The target is a bacterial DUF5666 domain-containing protein, possibly a single domain of it.

Target sequence: MTRRHVWILLAGAAALAVSGAGRAHHSFQATYDEEAEPIEIEGVVKELVWRNPHSFLRVDVTEADGSVETWVLEWASINQLSEAQLTRTTLLPGQQIVASGLPPRDSGYNRLLLREVTRPSDGWAWRGRVR

Starting nanobody, numbered sequentially along the chain: EVQLVESGGGLVQPGGSLRLSCAASDYSFSLYSMGWYRQAPGKGREFVAAILRSGSTNYADSVKGRFTISRDNSKNTVYLQMNSLRAEDTAVYYCAAARAGRKSFDYWGQGTQVTVSS

The predicted pose of the binder on its target:
Amino acid sequence: MTRRHVWILLAGAAALAVSGAGRAHHSFQATYDEEAEPIEIEGVVKELVWRNPHSFLRVDVTEADGSVETWVLEWASINQLSEAQLTRTTLLPGQQIVASGLPPRDSGYNRLLLREVTRPSDGWAWRGRVR
Amino acid sequence: EVQLVESGGGLVQPGGSLRLSCAASDYSFSLYSMGWYRQAPGKGREFVAAILRSGSTNYADSVKGRFTISRDNSKNTVYLQMNSLRAEDTAVYYCAAARAGRKSFDYWGQGTQVTVSS
């Protein structure tokens, strides 16, 4: 292994978590509290990031002090979402939603592992487990 | 069902300082956003300061630069450091709490009196 491969591997291993394939399921347990009650939030879609291995839903939430903060809702792979009949245009910026999911272990982050999302305007809903 | 108990109020001269504390009875305190409101006699309850779960803070314009909100999740406590106090800061100060992602403060303490007078 060359010096460049050692440096790239160490940097890439940190970024990619070299055991990442074998630890993908465990990264959810490390990031989210699977024993906690889900949190419910209400907000406005900012962006649906449609990608693998996980899509993300960015949501603007009005907090109790009246400020707006962006939450990042971790969602499923493109394949899993497509099997549920979702597409990259299912949720569009400006749409109001209600979402629930598992809170992060570091309670300072505005993140959820998404379990349910609804759009009240037309009653559209998704419920599932992110894989 | 979180219980909130304020302390640290009292009588102070103009230009003085007080530190208010609010103890919370819920082990999930780190999942709450916390705030301080105040109510002067004959007036409505007004926003003073908030500290969100994320650590973000917000202040009423009338207290910016004089008041500092902080929290200690290990002690289930939120603080309000009040410096350069003025007569118009005289009020009952209320601690408030909201669960993560809620649009309003749903839990309130009983209040502590702050009086700024010569």
């Amino acid at each position: 292994m060359t010096r460049r491969h050692v440096w790239i591997l160490l940097a890439g291993a940190a970024a990619l978590a070299v055991s990442g394939a074998g630890r993908a399921h465990h990264s959810f347990q490390a990031t989210y509290d699977e024993e906690a009650e889900p949190i419910e939030i209400e907000g406005v879609v900012k962006e649906l990031v449609w990608r693998n291995p996980h899509s993300f839903l960015r949501v603007d939430v009005t907090e109790a002090d009246g400020s707006v903060e962006t939450w990042v809702l971790e969602w499923a792979s493109i394949n899993q979402l497509s099997e549920a009949q979702l597409t990259r245009t299912t949720l569009l910026p400006g749409q109001q939603i209600v979402a629930s999911g598992l809170p992060p272990r570091d309670s300072g982050y505005n993140r959820l592992l998404l379990r349910e999302v609804t759009r009240p305007s037309d009653g559209w809903a998704w419920r599932g487990r992110v894989r | 069902e979180v219980q909130l108990v304020e302390s640290g109020g009292g009588l102070v001269q103009p230009g003085g300082s007080l530190r208010l504390s609010c103890a919370a009875s819920d082990y999930s305190f780190s999942l709450y956003s916390m705030g301080w409101y105040r109510q002067a006699p004959g007036k409505g309850r007004e926003f003073v300061a908030a500290i969100l779960r994320s650590g973000s803070t917000n202040y009423a314009d009338s207290v910016k630069g004089r008041f500092t909100i902080s929290r200690d999740n290990s002690k289930n406590t939120v603080y309000l450091q009040m410096n350069s106090l003025r007569a118009e800061d005289t009020a009952v100060y209320y601690c408030a709490a909201a669960r993560a992602g809620r649009k309003s403060f749903d839990y309130w303490g009983q209040g502590t009196q702050v009086t700024v007078s010569s």

None of these binders has been made or assayed, and all structures and effects on binding are computed.

## Step 1: Gly55Arg + Ser104Thr

In the binder, CDR2 Gly55 has no lasting target contact, and CDR3 Ser104 grazes target Ala64. With both mutations, predicted affinity increases, and the variant becomes the working design. Arg55 finds no steady partner and Thr104 still only brushes Ala64, so the contacts do not explain the gain.

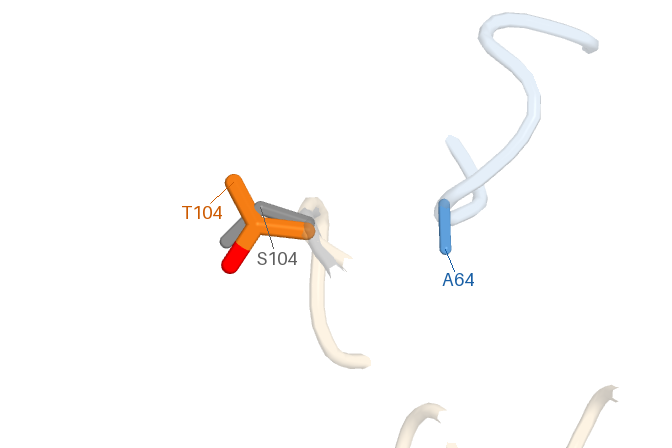
Ser104Thr beside target Ala64, with the old side chain gray, the new one orange and target residues blue. Dashes in these pictures mark polar contacts in a single prediction; the text follows the consensus of the predictions, so the two can differ.

## Step 2: Leu31Ala + Gly101Arg

CDR1 Leu31 rests against target Ser107, while CDR3 Gly101 lies lightly against target Glu40, Ile41, Glu42, Val61, Glu63 and Trp71. Predicted affinity decreases sharply, and the pair is discarded. Arg101 hydrogen-bonds to the Glu40 backbone and meets Ile41, but Ala31 hardly reaches Ser107, and binder Lys103 leaves target Thr62. Lost packing at 31 or crowding at 101 could be responsible.

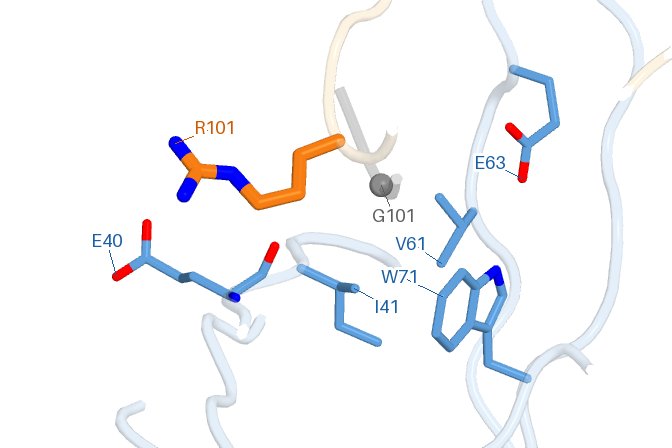
Gly101Arg with target Glu40, Ile41, Val61, Glu63 and Trp71.

## Step 3: Leu52Asn

Leu52 of CDR2 nestles against target Glu63, Asp65 and Glu69. Asparagine here is predicted to destabilize the complex greatly, so leucine stays. Asn52 hydrogen-bonds to Glu69, but binder Ser54 loses its own bond to that residue, and binder Ser30 its bond to target Ser107. New contacts elsewhere apparently cannot replace leucine's broad packing.

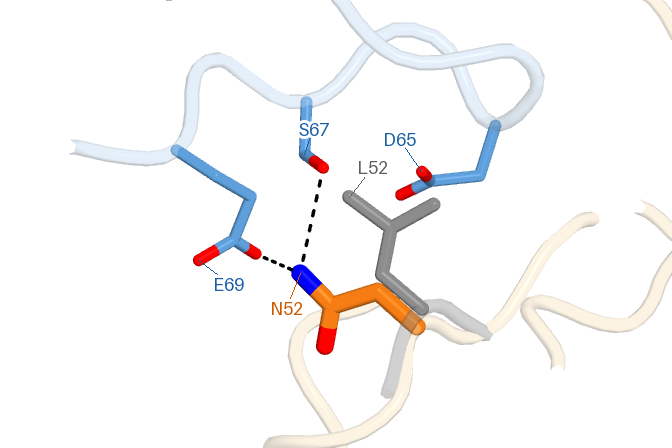
Leu52Asn near target Asp65, Ser67 and Glu69, with the old binder laid onto the new pose.

## Step 4: Ala98Gly + Lys103Arg

In CDR3, Ala98 skims target Ala64, and Lys103 lies against target Thr62 while forming a salt bridge with Glu42. Predicted affinity decreases, and neither mutation is kept. Arg103 preserves the salt bridge and the Thr62 contact, whereas Gly98 has no steady partner. Glycine may loosen the loop, though the effects cannot be separated.

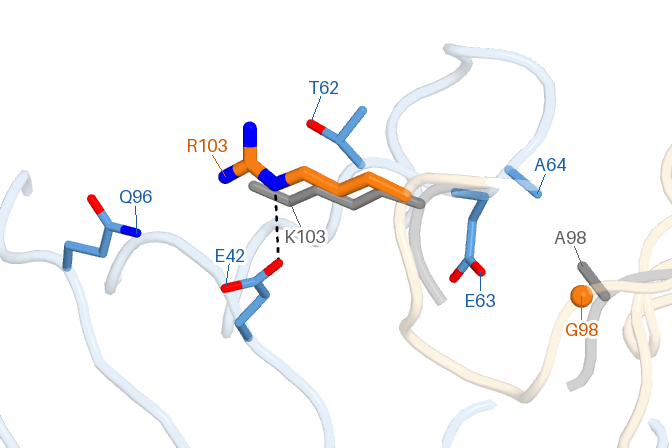
Lys103Arg and Ala98Gly with target Glu42, Thr62, Glu63 and Ala64.

## Step 5: Asn58Lys

CDR2 Asn58 makes only glancing contact with target Asp65. Lysine leaves predicted affinity essentially unchanged and is not adopted. Lys58 leans on Asp65 and hydrogen-bonds to its backbone, but the cost of ordering and desolvating a flexible side chain may cancel the benefit.

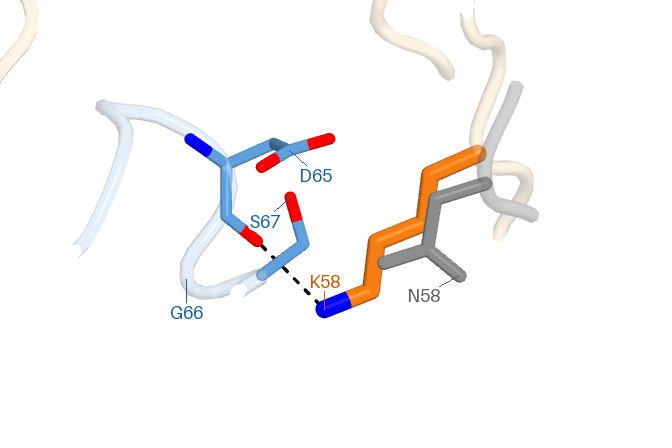
Asn58Lys beside target Asp65, Gly66 and Ser67.

## Step 6: Gly101Met

Binder Gly101, which skirts target strand residues including Glu40, Ile41 and Trp71, now changes alone. The mutation is predicted to destabilize the complex severely and is dropped. Met101 presses against those residues, but binder Lys103 again loses target Thr62. As with arginine, a long side chain probably displaces a loop that glycine lets sit close.

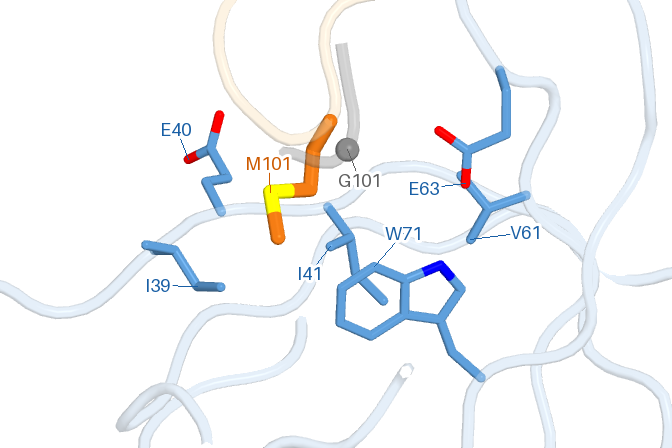
Gly101Met among target Ile39, Glu40, Ile41, Val61, Glu63 and Trp71.

## Step 7: Leu52Ser

Serine replaces the binder leucine that spans target Glu63, Asp65 and Glu69. Predicted affinity decreases, so Leu52 is retained. Ser52 only grazes target Asp65 and Ser67. Binder Ser33 gains a hydrogen bond to Asp65, while binder Arg53 trades target Trp71 and Ser107 for a salt bridge with Glu63. Leucine's nonpolar bulk again seems to hold CDR2 in position.

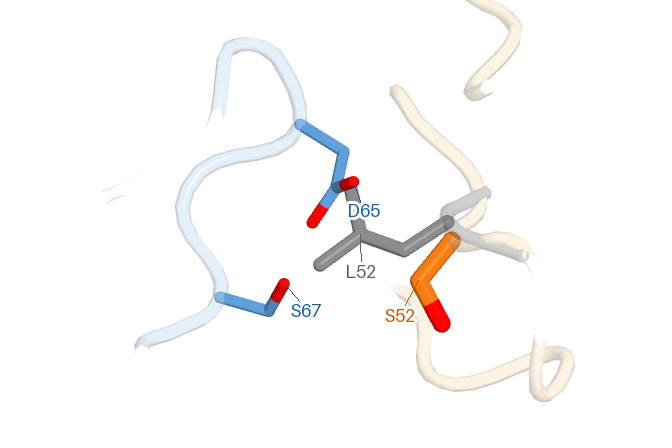
Leu52Ser near target Asp65 and Ser67, with the old binder laid onto the new pose.

## Step 8: Ser30Lys + Ala98Leu

The backbone of CDR1 Ser30 hydrogen-bonds to target Ser107, and binder Ala98 brushes target Ala64. A large decrease in predicted affinity follows, and both mutations are set aside. The variant cannot be placed reliably on the target. Leucine may overfill the base of CDR3, but a contribution from Lys30 cannot be excluded.

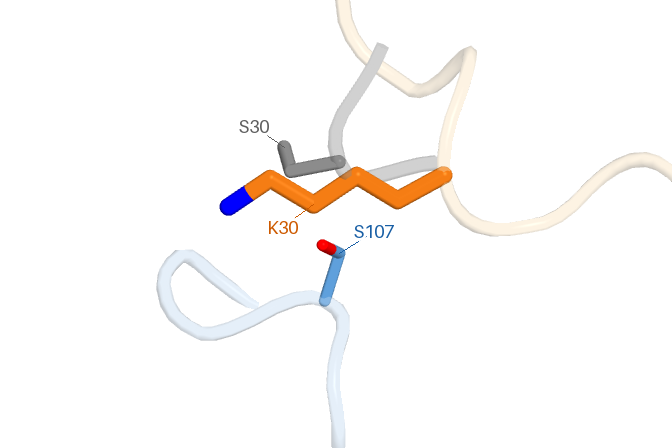
Ser30Lys beside target Ser107.

## Step 9: Ala50Met

CDR2 Ala50 sits against Asp65 in a target loop. Methionine is predicted to destabilize the complex strongly and is not carried forward. No dependable binding geometry emerges; the longer side chain plausibly takes space that the target loop needs.

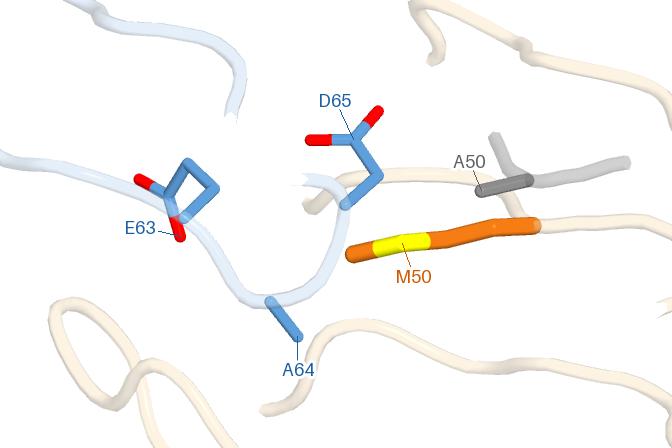
Ala50Met with target Glu63, Ala64 and Asp65.

## Step 10: Phe105Leu

The ring of CDR3 Phe105 covers target Ala64. With leucine, predicted affinity decreases steeply, so phenylalanine remains. The modelled pose is too uncertain to assign contacts, but the result suggests that hydrophobicity alone cannot replace a broad, flat ring.

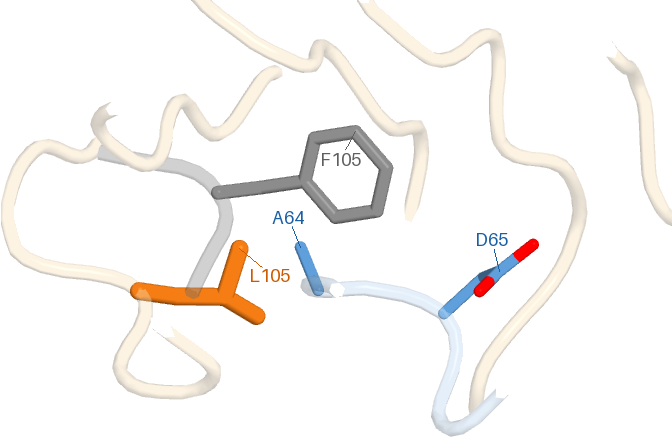
Phe105Leu beside target Ala64 and Asp65.

## Step 11: Asn58Phe

Binder Asn58, at the fringe of target Asp65, becomes aromatic. This is predicted to destabilize the complex markedly, and the working design stands. No trustworthy pose results. Since lysine is tolerated, the difficulty may be a rigid, nonpolar ring beside a carboxylate rather than length.

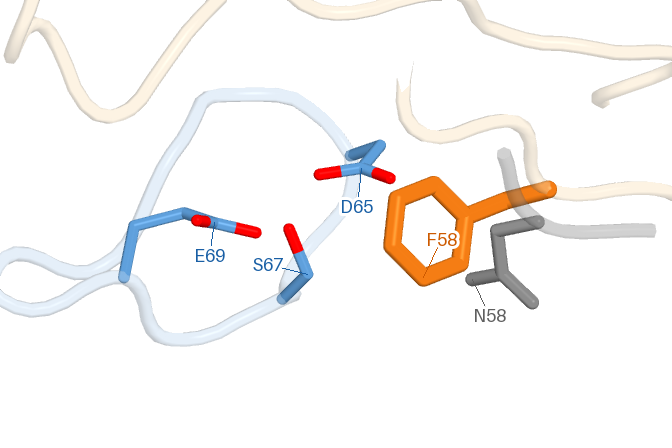
Asn58Phe near target Asp65, Ser67 and Glu69.

## Step 12: Ser54Thr + Ala100Lys

CDR2 Ser54 hydrogen-bonds to target Glu69, and CDR3 Ala100 lightly touches target Ile39, Glu40 and Trp71. Together the mutations greatly decrease predicted affinity and are discarded. The binder's placement becomes uncertain. Threonine's methyl group could disturb the Glu69 bond, or lysine could suit the nonpolar Ile39 and Trp71 poorly.

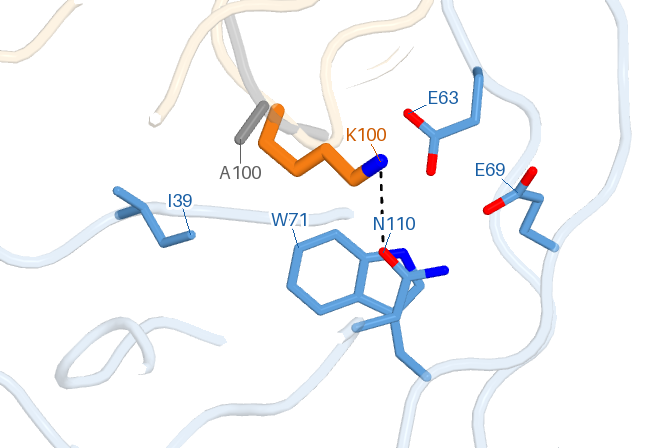
Ala100Lys with target Ile39, Glu63, Glu69, Trp71 and Asn110.

## Step 13: Ala98Met

Binder Ala98, in marginal contact with target Ala64, is mutated on its own. Predicted affinity decreases drastically, and alanine is kept. As with the Leu98 variant, no convincing pose is found, which suggests little room here for a larger side chain.

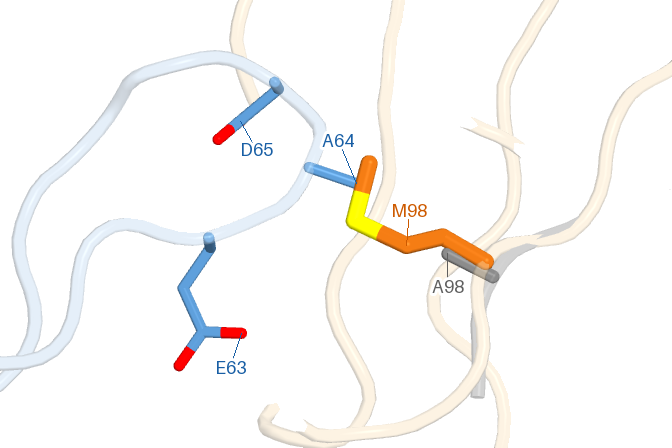
Ala98Met near target Glu63, Ala64 and Asp65, with the variant laid onto the earlier design's pose.

## Step 14: Arg53Val

CDR2 Arg53 lies against target Trp71 and hydrogen-bonds to Asn110 and the backbones of Ser107 and Tyr109. Valine is predicted to stabilize the complex and enters the working design. Val53 merely skims target Gly108, Tyr109 and Asn110. Binder Arg55 and Asn73 now hydrogen-bond to Ser107 in place of Ser30, and binder Phe105 reaches target Asp65, although Lys103 loses target Thr62. Arginine's bonds may not have repaid the cost of confining its charge.

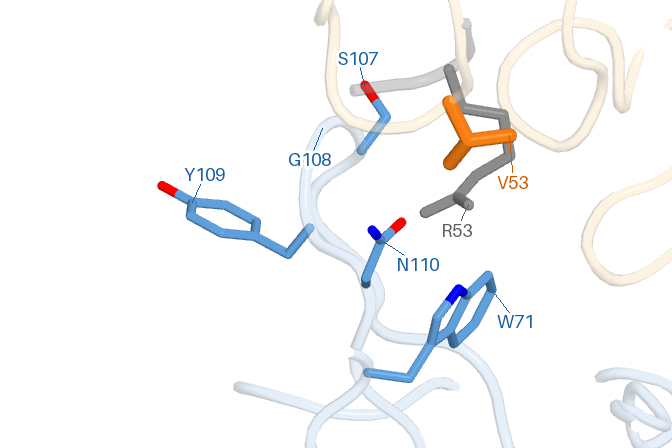
Arg53Val with target Trp71, Ser107, Gly108, Tyr109 and Asn110.

## Step 15: Phe105Asn

Binder Phe105 now rests on both Ala64 and Asp65 of the target. Asparagine brings a large decrease in predicted affinity and is not retained. Asn105 scarcely reaches Ala64. Some backbone hydrogen bonds form elsewhere, but binder Leu52, Arg55 and Ser56 lose target Asp65, Ser107 and Glu69, respectively. Taken with the leucine result, this suggests that the ring helps seat the whole interface.

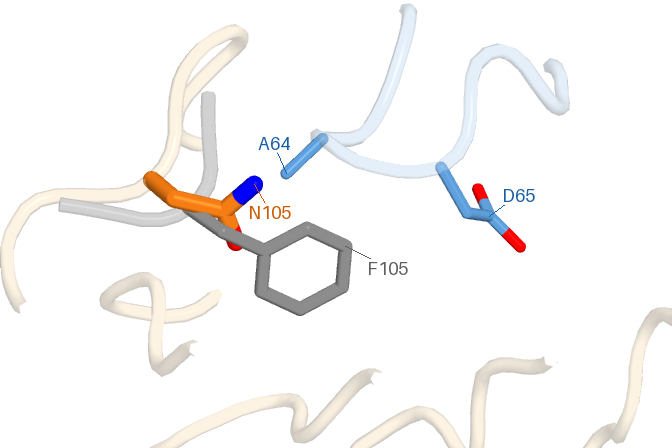
Phe105Asn beside target Ala64 and Asp65.

## Step 16: Leu52Val + Ala100Glu

Binder Leu52 contacts target Glu63, Asp65 and Glu69, while binder Ala100 now fits against target Ile39 and Trp71. The pair is predicted to destabilize the complex heavily, so both residues stay. No reliable pose is obtained. Valine may lack leucine's reach, and glutamate would add negative charge near an acidic surface; either could account for the loss.

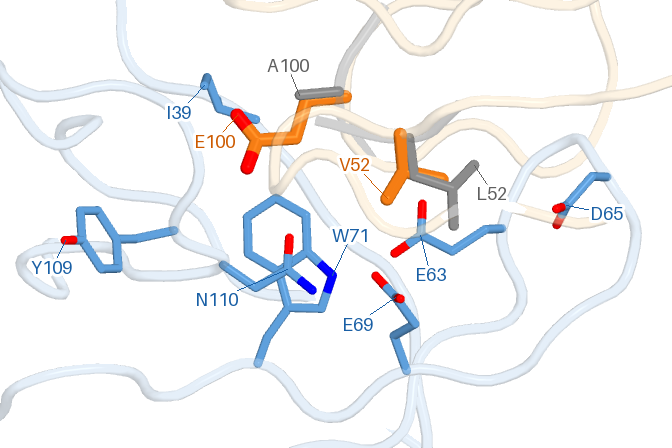
Leu52Val and Ala100Glu with target Ile39, Glu63, Asp65, Glu69 and Trp71, the variant laid onto the earlier design's pose.

## Step 17: Ser30Arg + Val53Tyr

Binder Ser30 now only brushes target Ser107, and binder Val53 grazes target Gly108, Tyr109 and Asn110. Predicted affinity increases, and both mutations join the working design. Arg30 forms a salt bridge with target Asp33 and hydrogen-bonds to the backbones of Pro104 and Arg105. Tyr53 fits against Trp71, Gly108 and Tyr109, bonding to the Tyr109 backbone. Binder Arg55 and Asn73 release Ser107, while CDR3 gains hydrogen bonds to target Glu37, Glu63 and Ala64. Charge pairing and uncharged aromatic packing may both help, but neither mutation is isolated.

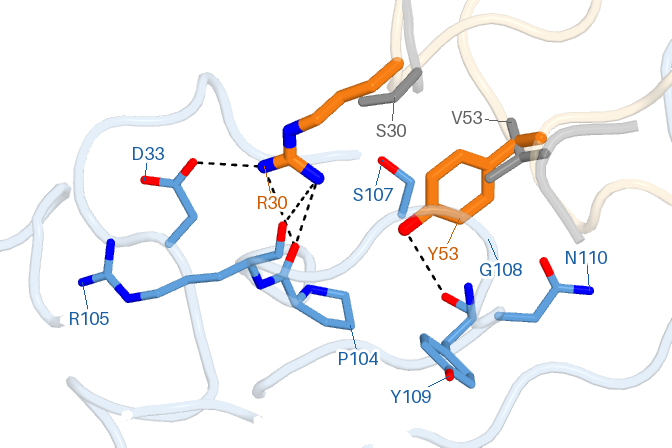
Val53Tyr and Ser30Arg with target Asp33, Pro104, Arg105, Gly108 and Tyr109.

## What the predictions favor

The best design carries Ser30Arg + Arg53Tyr + Gly55Arg + Ser104Thr, with a confidently modelled interface and a predicted affinity far above that of the starting nanobody.

Final sequence: EVQLVESGGGLVQPGGSLRLSCAASDYSFRLYSMGWYRQAPGKGREFVAAILYSRSTNYADSVKGRFTISRDNSKNTVYLQMNSLRAEDTAVYYCAAARAGRKTFDYWGQGTQVTVSS

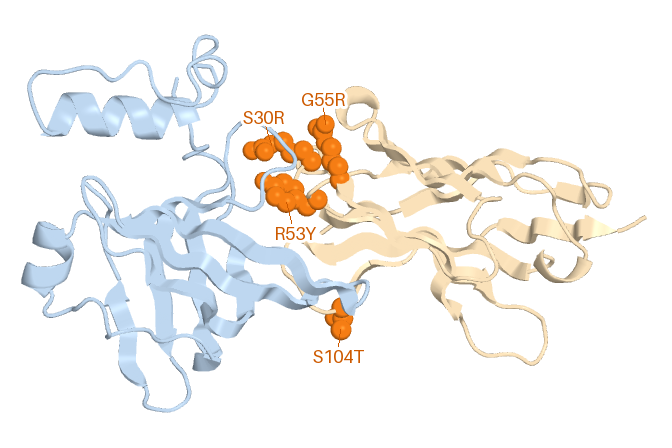
The final complex, with the target pale blue, the binder pale orange and side chains that differ from the start as orange spheres.

The predictions favor a close fit around target Glu63, Ala64 and Asp65, supplied by binder Phe47, a small Ala50, a full-length Leu52 and an aromatic Phe105. Serines at binder positions 54 and 56 provide hydroxyls for target Glu69. In CDR3, Ala98, Ala100 and Gly101 are best left small, which appears to let the backbone bond to target Glu63 and Ala64.

Toward target Trp71 and the Tyr109 loop, an uncharged residue at binder position 53 is preferred, with tyrosine appearing alongside Arg30 in the best design. Binder Arg30 and Arg99 pair with target Asp33 and Glu37, but positive charge is not a general benefit on this acidic surface, as Lys58 shows.

The changes to avoid are bulk at binder positions 50, 98 and 101, phenylalanine at 58, shorter or polar residues at 52, loss of the ring at 105 and, less certainly, charge at 100.